# Mutating an antibody Fv against a Halanaerobium protein

The target is the putative Se/S carrier protein-like domain-containing protein from Halanaerobium.

Target sequence: METYNLIFTFYSTHLALEFENVLKANQIDVNIIPVPRQISSSCGLSGKIKLQDLEQVKKLAAENKIEYEDIYQVKDQDFKKISN

Starting Fv, numbered sequentially along each chain: VH: QVQLVQSGAEVKKPGSSVKVSCKASGGTFNKYIISWVRQAPGQGLEYLGYIVVKHGITNYNEKFKGRVTITADKSTSTAYMELSSLRSEDTAVYYCARINVSPRDKGGGMDVWGQGTMVTVSS VL: DVVMTQSPLSLPVTLGQPASISCRSSQSLVRPNGITYLNWFQQRPGQSPRRLIYKASNRDSGVPDRFSGSGSGTDFTLKISRVEAEDVGVYYCMQLLKIPYTFGQGTKLEIK

This is the structural model for those sequences.
């Protein structure tokens, strides 16, 4: 059972859509959704990914291929901001 | 050449609704973000919201929460903005504009604008 | 919301002379990827806005080279090296970093 447990936020819609394209090109599952009401963000798009993909996604960000604002972990019905 | 062509001017009574269309030609509509901006007579520009056509995801300026609805029809390459519960202060020219999301250097702005639609709200 | 403040709001200029318009944002508009999310628009009388400058300093296609944009962070400038009669209109800066997107108040350029 693999579920999307991480929500990425973005500074702009451009960055969100670029994130989607790059992750798909690297065969990483991503689901673009409206940012949840509980989360404050600069733009109205968010990207859901599976926890198992976090390390690869951070590697892509470190290589300046993508940029995100914040990462939230979904636990039960709450959203916990993860440092980074 | 990308173009945005809007529907014609409208005169409306207070309390009614208006729906303005914005038809895109050229390029790939599914990849667009269509935003809406208004300008009251003699005033500056004010952002209303946008729609990400690919995903159907909208964002609305909180100032207009509950009164603005933005939609898109991929089959006709047309975006719509509907403003409900009209007041005299909603009298303005309403523009649609594409936000370019290309990862190349020309992205990040409202690069193509419609010609504008005058909406007059009067009794 | 990110507040965009333009100065001056009214700018009378003699034909052939330079013009300069200032725009200040309440938050930085530059990101680590080097992109500055600041646009400049020109609105001629009776017309739709037209993008002049994107990413703070890049001229859009068909924009004369007498227009230039500069600045970073929170302070930005649009310059016209030699004002021509066709430059009459209102100029707006706009940030596209954070929703809701916001415009400056506008600067009305007139020929004296």
């Amino acid at each position: 059972m693999e579920t999307y447990n991480l929500i990425f936020t973005f500074y702009s819609t451009h960055l969100a859509l670029e994130f989607e394209n790059v992750l798909k090109a690297n065969q990483i599952d991503v689901n673009i959704i409206p940012v949840p009401r509980q989360i404050s963000s600069s733009c109205g798009l968010s990207g859901k990914i599976k926890l198992q993909d976090l390390e690869q996604v951070k590697k892509l960000a470190a290589e300046n291929k993508i940029e995100y604002e914040d990462i939230y972990q979904v636990k039960d019905q709450d959203f916990k901001k993860i440092s980074n | 050449q990308v173009q945005l062509v809007q529907s014609g001017a409208e005169v409306k009574k207070p309390g009614s609704s208006v729906k303005v269309s914005c038809k895109a030609s050229g390029g790939t509509f599914n990849k667009y973000i269509i935003s809406w901006v208004r300008q009251a007579p003699g005033q500056g520009l004010e952002y209303l919201g946008y729609i990400v056509v690919k995903h159907g995801i909208t964002n609305y300026n909180e100032k207009f929460k509950g009164r603005v609805t933005i939609t898109a029809d991929k089959s006709t390459s047309t975006a719509y903005m509907e403003l409900s519960s009209l007041r005299s202060e909603d009298t303005a020219v309403y523009y649609c504009a594409r936000i370019n999301v290309s990862p190349r250097d020309k992205g990040g702005g409202m690069d193509v604008w419609g010609q504008g639609t005058m909406v007059t709200v009067s009794s | 919301d990110v507040v965009m403040t333009q100065s001056p709001l009214s700018l009378p200029v003699t034909l052939g002379q330079p013009a300069s318009i200032s725009c200040r944002s309440s938050q930085s508009l530059v990101r680590p990827n080097g992109i500055t999310y600041l646009n400049w628009f020109q609105q001629r009388p009776g017309q739709s806005p037209r993008r002049l400058i994107y990413k703070a300093s890049n001229r859009d296609s068909g924009v004369p080279d007498r227009f230039s944009g500069s600045g970073s962070g929170t302070d930005f400038t649009l310059k016209i090296s030699r004002v021509e009669a066709e430059d009459v209109g209102v100029y707006y800066c706009m940030q596209l970093l954070k929703i809701p997107y916001t415009f400056g108040q506008g600067t009305k350029l007139e020929i004296k």

All structures and binding outcomes here are computed predictions, not measurements.

## 1. Heavy-chain Y50H, V52L; light-chain R31L, Y37R

Tyr50 touches target Thr13, Val52 target Leu17 and Leu45, and Arg31 target Tyr11 and Glu67. Tyr37 grazes target Ser12. Which is predicted to bind more tightly, this mutant or the starting design?

Prediction: The starting design, by far, so it remains the incumbent. The mutant cannot be placed reliably, leaving the cause unclear.

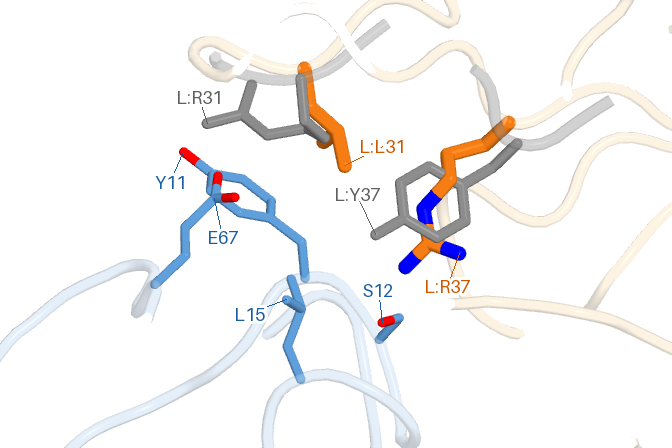
Light-chain R31L and Y37R overlaid on the earlier pose, old side chains gray and new orange, with target Tyr11, Ser12, Leu15 and Glu67 blue. Each close-up shows one of several predicted models, with close polar atoms joined by dashes; the description keeps to bonds found in a majority of the models.

## 2. Heavy-chain P103Q; light-chain P32I, L96D, I99S

Only Ile99 makes firm contact, bonding backbone to backbone with target Ser42 and touching Cys43. Claim: this mutant is a better predicted binder. Agree or disagree?

Prediction: Disagree; it is about equal. Asp96 hydrogen-bonds to target His14 and Ile32 meets target Glu67, perhaps offsetting Ser99's looser hold.

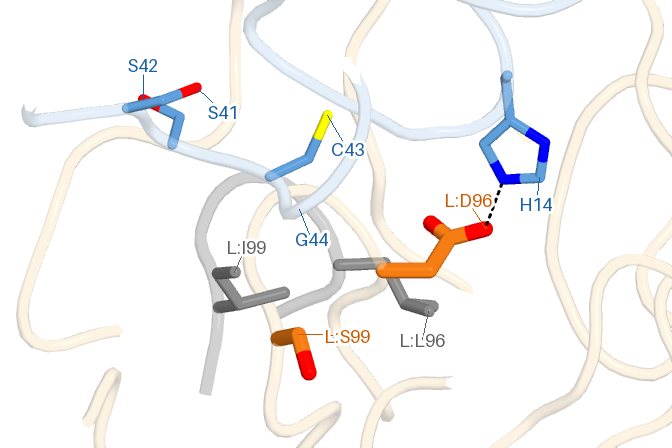
Light-chain I99S and L96D with target His14, Ser42 and Cys43.

## 3. Heavy-chain N100D, P103K; light-chain N33K

Asn33 hydrogen-bonds to target Glu67; the others lack lasting contacts. What would you expect these mutations to do to binding?

Prediction: Probably strengthen it, and all three carry forward. Lys33 bonds to target Asn64, and heavy-chain Lys106 gains a salt bridge to target Glu18. Lysines may suit this acidic neighbourhood.

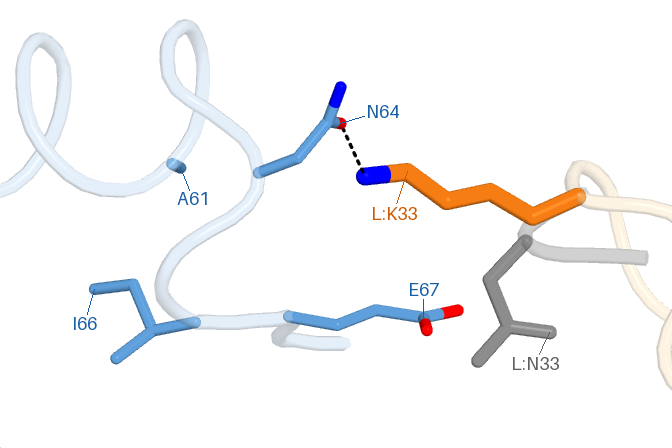
Light-chain N33K with target Asn64 and Glu67, the old binder overlaid on the new pose.

## 4. Heavy-chain K31N, K106E; light-chain P32G, I99L

Lys106 pairs with target Glu18, Pro32 touches target Tyr11, and Ile99 holds target Ser42 and Cys43. Is mutant or incumbent the tighter predicted binder?

Prediction: Neither; they look equivalent. Glu106 bonds to target Ser12 and rests against His14 and Leu15, possibly compensating for the lost salt bridge and Ser42 bond.

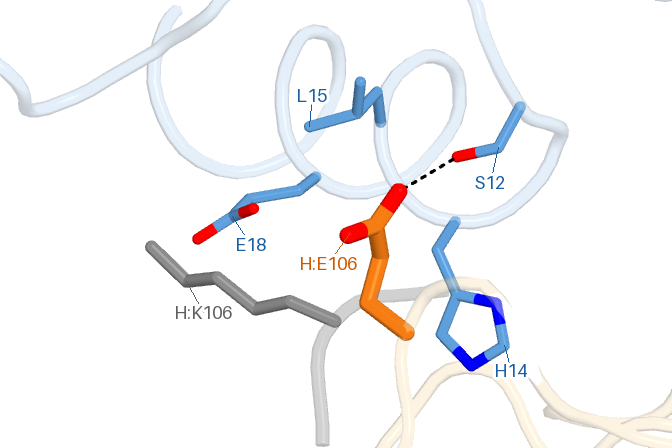
Heavy-chain K106E with target Ser12, His14, Leu15 and Glu18.

## 5. Heavy-chain Y50F, K106P; light-chain Y37F

Tyr50 contacts target Thr13, Lys106 target Glu18, and Tyr37 target Tyr11 and Ser12. Claim: predicted binding improves. Agree or disagree?

Prediction: Disagree; it stays about level. Phe50 keeps target Thr13, Phe37 keeps target Ser12, and Pro106 meets target His14 and Leu15. With the rings preserved, both hydroxyls seem dispensable here.

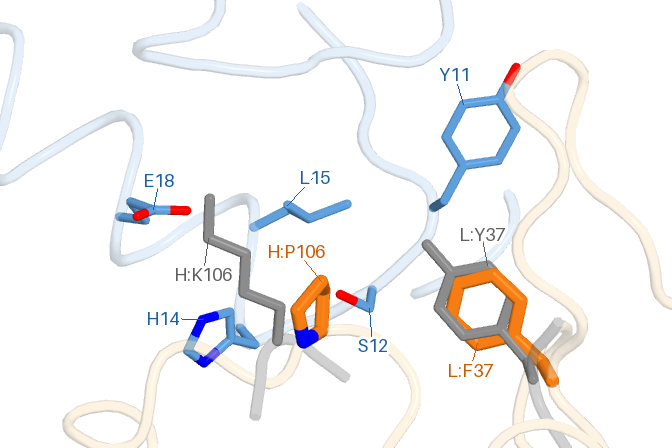
Heavy-chain K106P and light-chain Y37F with target Tyr11, Ser12, His14 and Glu18.

## 6. Heavy-chain I99D; light-chain R31H, L96N, I99V

Heavy-chain Ile99 grazes target Thr13, Arg31 touches target Tyr11, and light-chain Ile99 bonds to target Ser42. How would you expect binding to respond?

Prediction: It probably weakens. His31 bonds to target Glu67, but losing the Ser42 bond and heavy-chain Tyr50's contact with target Thr13 may cost more.

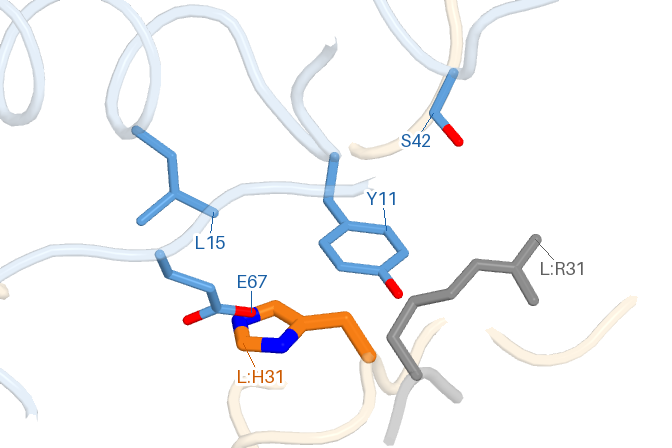
Light-chain R31H with target Tyr11 and Glu67.

## 7. Heavy-chain V52A, D105E; light-chain P32G, I99V

Val52 contacts target Leu17 and Leu45, Pro32 target Tyr11, and Ile99 target Ser42 and Cys43. Asp105 skims target His14. Which is modelled to bind better, mutant or incumbent?

Prediction: The mutant, which becomes the incumbent. Val99 keeps both contacts, and heavy-chain Tyr50 bonds to target Cys43's backbone. Smaller side chains may let the loops settle, though no mutation is isolated.

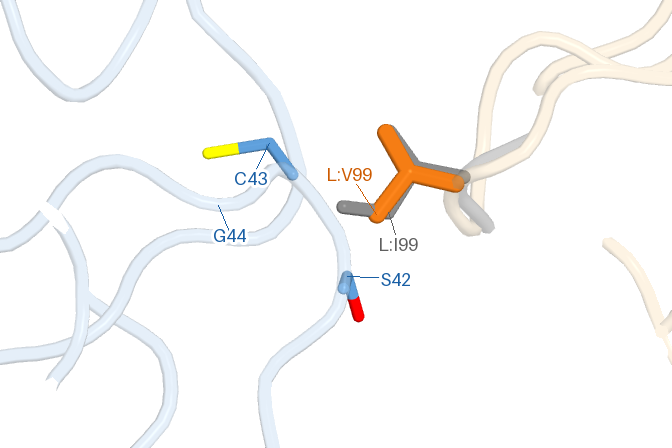
Light-chain I99V with target Ser42, Cys43 and Gly44.

## 8. Heavy-chain A52S; light-chain L97F, K98V

Leu97 rests against target Tyr11, while Ala52 brushes target Leu45 and Lys98 target Ser40 to Ser42. Claim: predicted affinity rises. Agree or disagree?

Prediction: Disagree; it falls sharply. Val98 meets target Ser42, but Phe97 only grazes target Tyr11. The ring may fit poorly, and polar Ser52 may not suit the target's leucines.

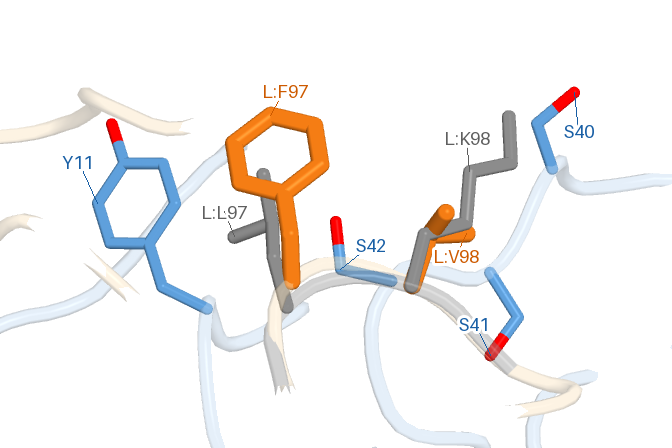
Light-chain K98V and L97F with target Tyr11 and Ser40 to Ser42.

## 9. Heavy-chain I33E, A52S, D100R; light-chain Y101N

Ile33 lies against target Thr13; the others make only glancing contacts. What is the expected effect on binding?

Prediction: Probably a large loss. Glu33 hydrogen-bonds to target Thr13, but bonds to the target backbone at Ser42 and Cys43 disappear, plausibly loosening the grip on that loop.

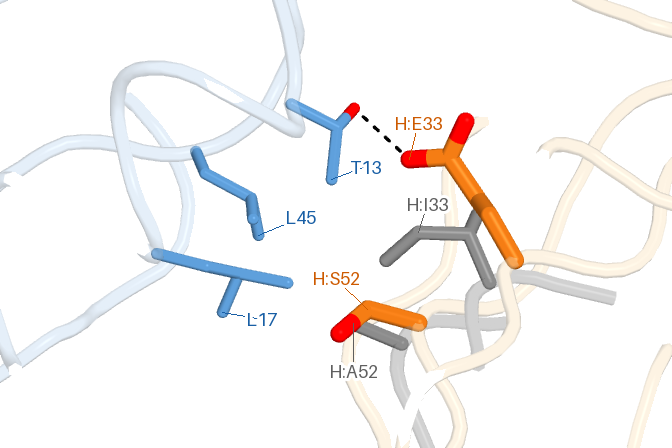
Heavy-chain I33E and A52S with target Thr13, Leu17 and Leu45.

## 10. Heavy-chain N30S, S102A; light-chain D60A, L96D

Leu96 brushes target Tyr11; the rest have no persistent contact. Does mutant or incumbent have the higher predicted affinity?

Prediction: The mutant, and all four mutations are kept. Ala102 and heavy-chain Arg104 make backbone hydrogen bonds to target His14. Arg104 also bonds to target Asn64 and forms salt bridges with Glu18 and Glu67. The benefit may come indirectly, through a better-seated CDR-H3 loop.

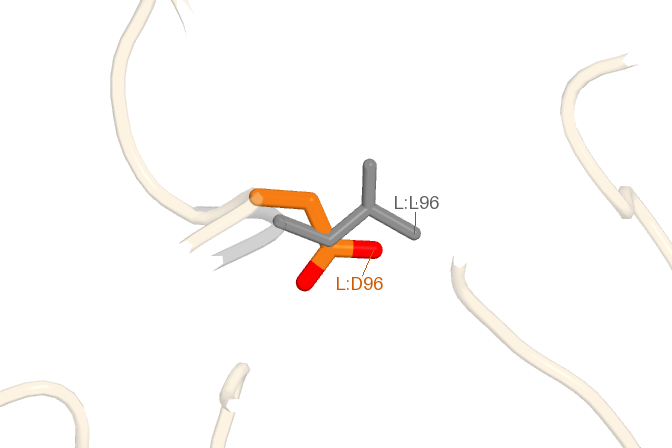
Light-chain L96D, with no target residue near enough to draw.

## 11. Heavy-chain A102L, K103M; light-chain R31M

Ala102 and Lys103 engage target His14, and Arg31 touches target Tyr11. Claim: this mutant is predicted to bind better. Agree or disagree?

Prediction: Disagree; it is far worse. Met31 keeps its contact, but Leu102 lets go, Met103 loosens, and heavy-chain Arg104 loses its bond to target Asn64. Hydrophobic bulk may unseat CDR-H3.

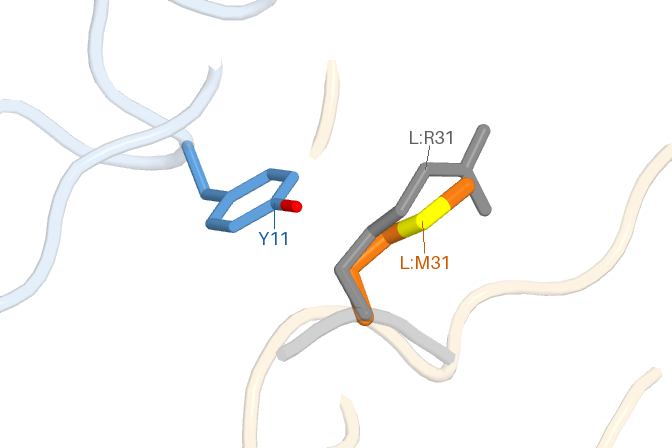
Light-chain R31M with target Tyr11.

## 12. Heavy-chain R104S; light-chain G32D, Y37R, L97R

Arg104 reaches target His14, Leu15, Glu18, Asn64 and Glu67; the other three border target Tyr11. What would you expect of binding?

Prediction: It probably weakens greatly. Asp32 bonds to target Tyr11 and Arg97 to target Ser42, but Arg37 disengages, and short, neutral Ser104 cannot form salt bridges. The losses likely dominate.

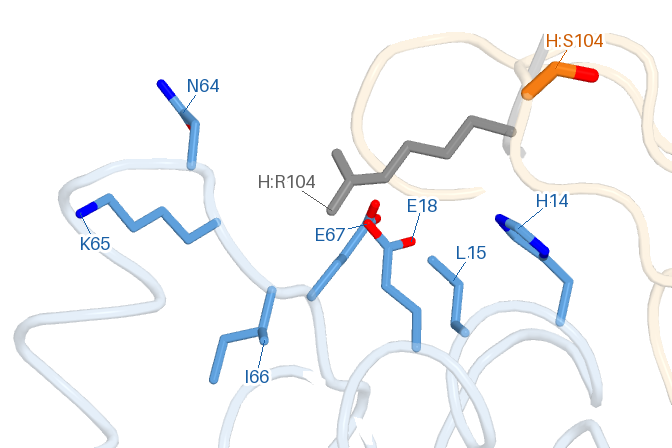
Heavy-chain R104S with target His14, Glu18, Asn64 and Glu67.

## 13. Heavy-chain Y50M, R104T; light-chain Y37S, V99Y

Tyr50 and Val99 hold target Cys43, Arg104 bridges target Glu18 and Glu67, and Tyr37 covers target Tyr11 and Ser12. Which is predicted to bind more tightly, mutant or incumbent?

Prediction: The incumbent, by a wide margin. No dependable pose emerges, perhaps because several anchors go at once.

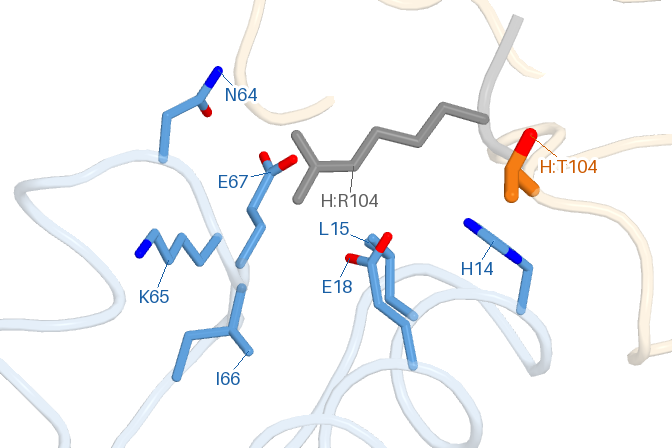
Heavy-chain R104T overlaid on the earlier pose, with target His14, Glu18 and Glu67.

## 14. Heavy-chain I57M, R104S; light-chain Y37I

Ile57 nestles against target Ile32, Ile33, Pro34 and Leu45, while Arg104 and Tyr37 sit as above. Claim: modelled binding tightens. Agree or disagree?

Prediction: Disagree; it is much weaker. The pose is uncertain, so contacts cannot show which mutation is responsible.

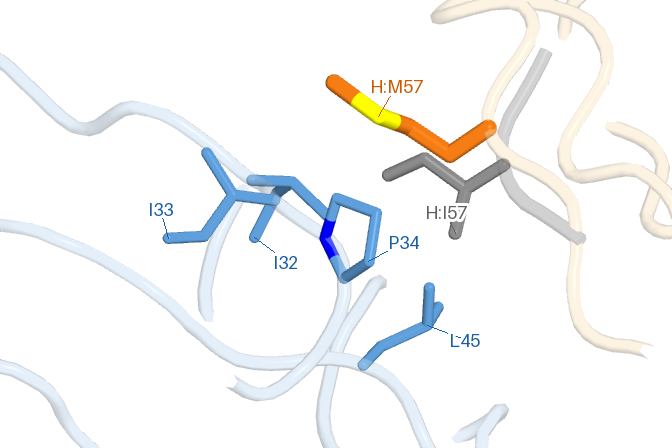
Heavy-chain I57M with target Ile32, Ile33, Pro34 and Leu45.

## 15. Heavy-chain A52F; light-chain Y37N, K98T, Y101Q

Ala52 touches target Leu45, Tyr37 target Tyr11 and Ser12, and Lys98 target Ser42. Tyr101 skims target Thr13 and Cys43. How is binding expected to change?

Prediction: It probably drops steeply, and no trustworthy pose is found. Crowding by Phe52 or loss of the tyrosine rings could contribute.

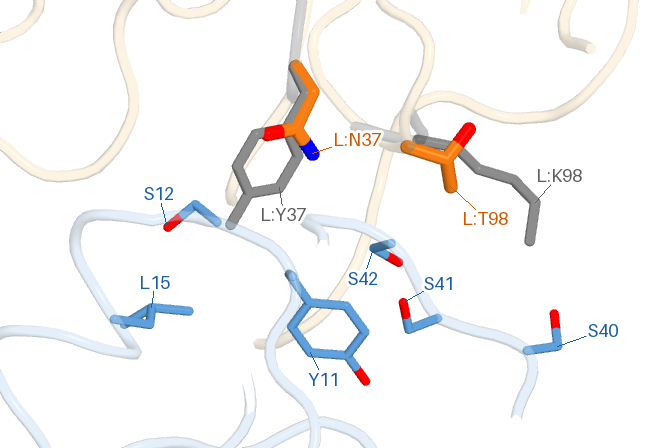
Light-chain Y37N and K98T overlaid on the earlier pose, with target Tyr11, Ser12 and Ser42.

## 16. Heavy-chain I99D, G107P, M110F; light-chain R31H

Ile99 grazes target Thr13 and Arg31 touches target Tyr11; the others lack stable contacts. Is mutant or incumbent the stronger predicted binder?

Prediction: The incumbent, by far. His31 keeps its contact, but heavy-chain Arg104 loses hydrogen bonds to target His14 and Asn64. Residues that scarcely meet the target may still shape CDR-H3.

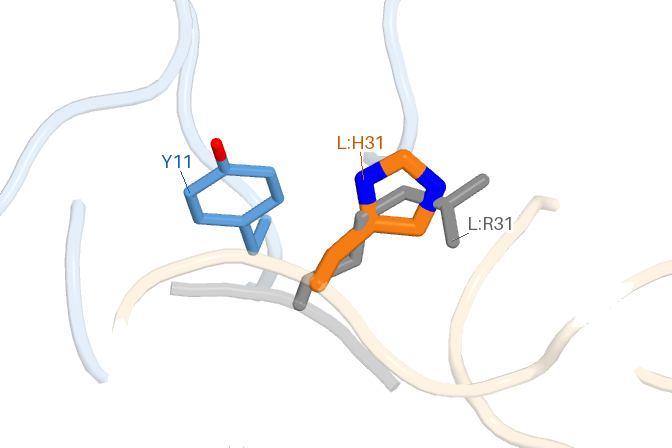
Light-chain R31H with target Tyr11.

## 17. Heavy-chain Y50L, K103H; light-chain V99Q

Tyr50 bonds to target Cys43 and Val99 to target Ser42, while Lys103 touches target His14. Claim: predicted binding improves. Agree or disagree?

Prediction: Disagree; it worsens. The pose shifts, with Gln99 bonding to target Tyr11 and Thr13. That apparently fails to repay the lost bonds and reduced packing against target Ile32 and Leu45.

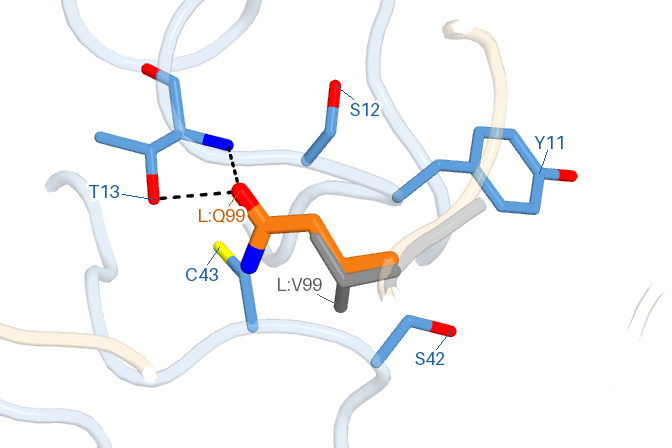
Light-chain V99Q with target Tyr11, Thr13 and Ser42, the old binder overlaid on the new pose.

## The final design and what the target wants

Mutant 10 is best overall, predicted to bind far better than the start, with moderate confidence in its interface. It carries heavy-chain N30S, V52A, N100D, S102A, P103K and D105E, plus light-chain P32G, N33K, D60A, L96D and I99V.

Final sequence: VH: QVQLVQSGAEVKKPGSSVKVSCKASGGTFSKYIISWVRQAPGQGLEYLGYIAVKHGITNYNEKFKGRVTITADKSTSTAYMELSSLRSEDTAVYYCARIDVAKREKGGGMDVWGQGTMVTVSS VL: DVVMTQSPLSLPVTLGQPASISCRSSQSLVRGKGITYLNWFQQRPGQSPRRLIYKASNRASGVPDRFSGSGSGTDFTLKISRVEAEDVGVYYCMQDLKVPYTFGQGTKLEIK

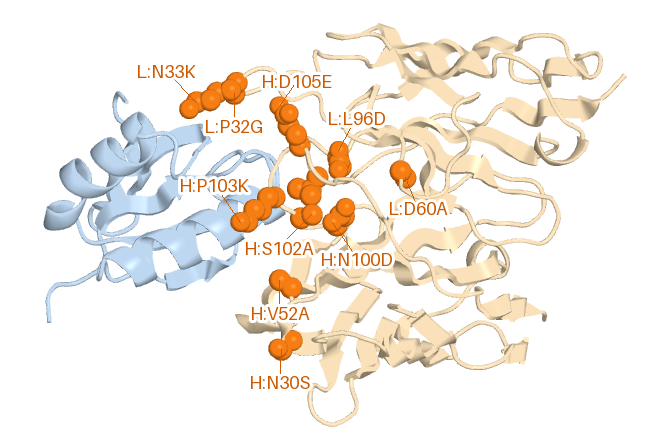
The final complex, target pale blue and binder pale orange, with side chains changed from the start as orange spheres.

Because mutations always come in groups, preferences at single positions are inferences. In the heavy chain, the predictions favor positively charged Arg104 between target Glu18 and Glu67, with small Ala102 and Lys103 beside target His14. They also favor nonpolar Ala52 and Ile57 on the hydrophobic patch around target Leu45, and Ile33 and an aromatic residue 50 against target Thr13.

In the light chain, they favor an aromatic residue 37 and Leu97 around target Tyr11 and Ser12, Lys33 bonding to target Asn64, and compact Val99 pairing its backbone with target Ser42.

The predictions argue against removing the ring at light-chain 37, shortening heavy-chain Arg104 (only ever tried alongside that ring's loss), or putting serine or a bulky residue at heavy-chain 52. New hydrogen bonds elsewhere seldom appear to make up for disturbing these contacts.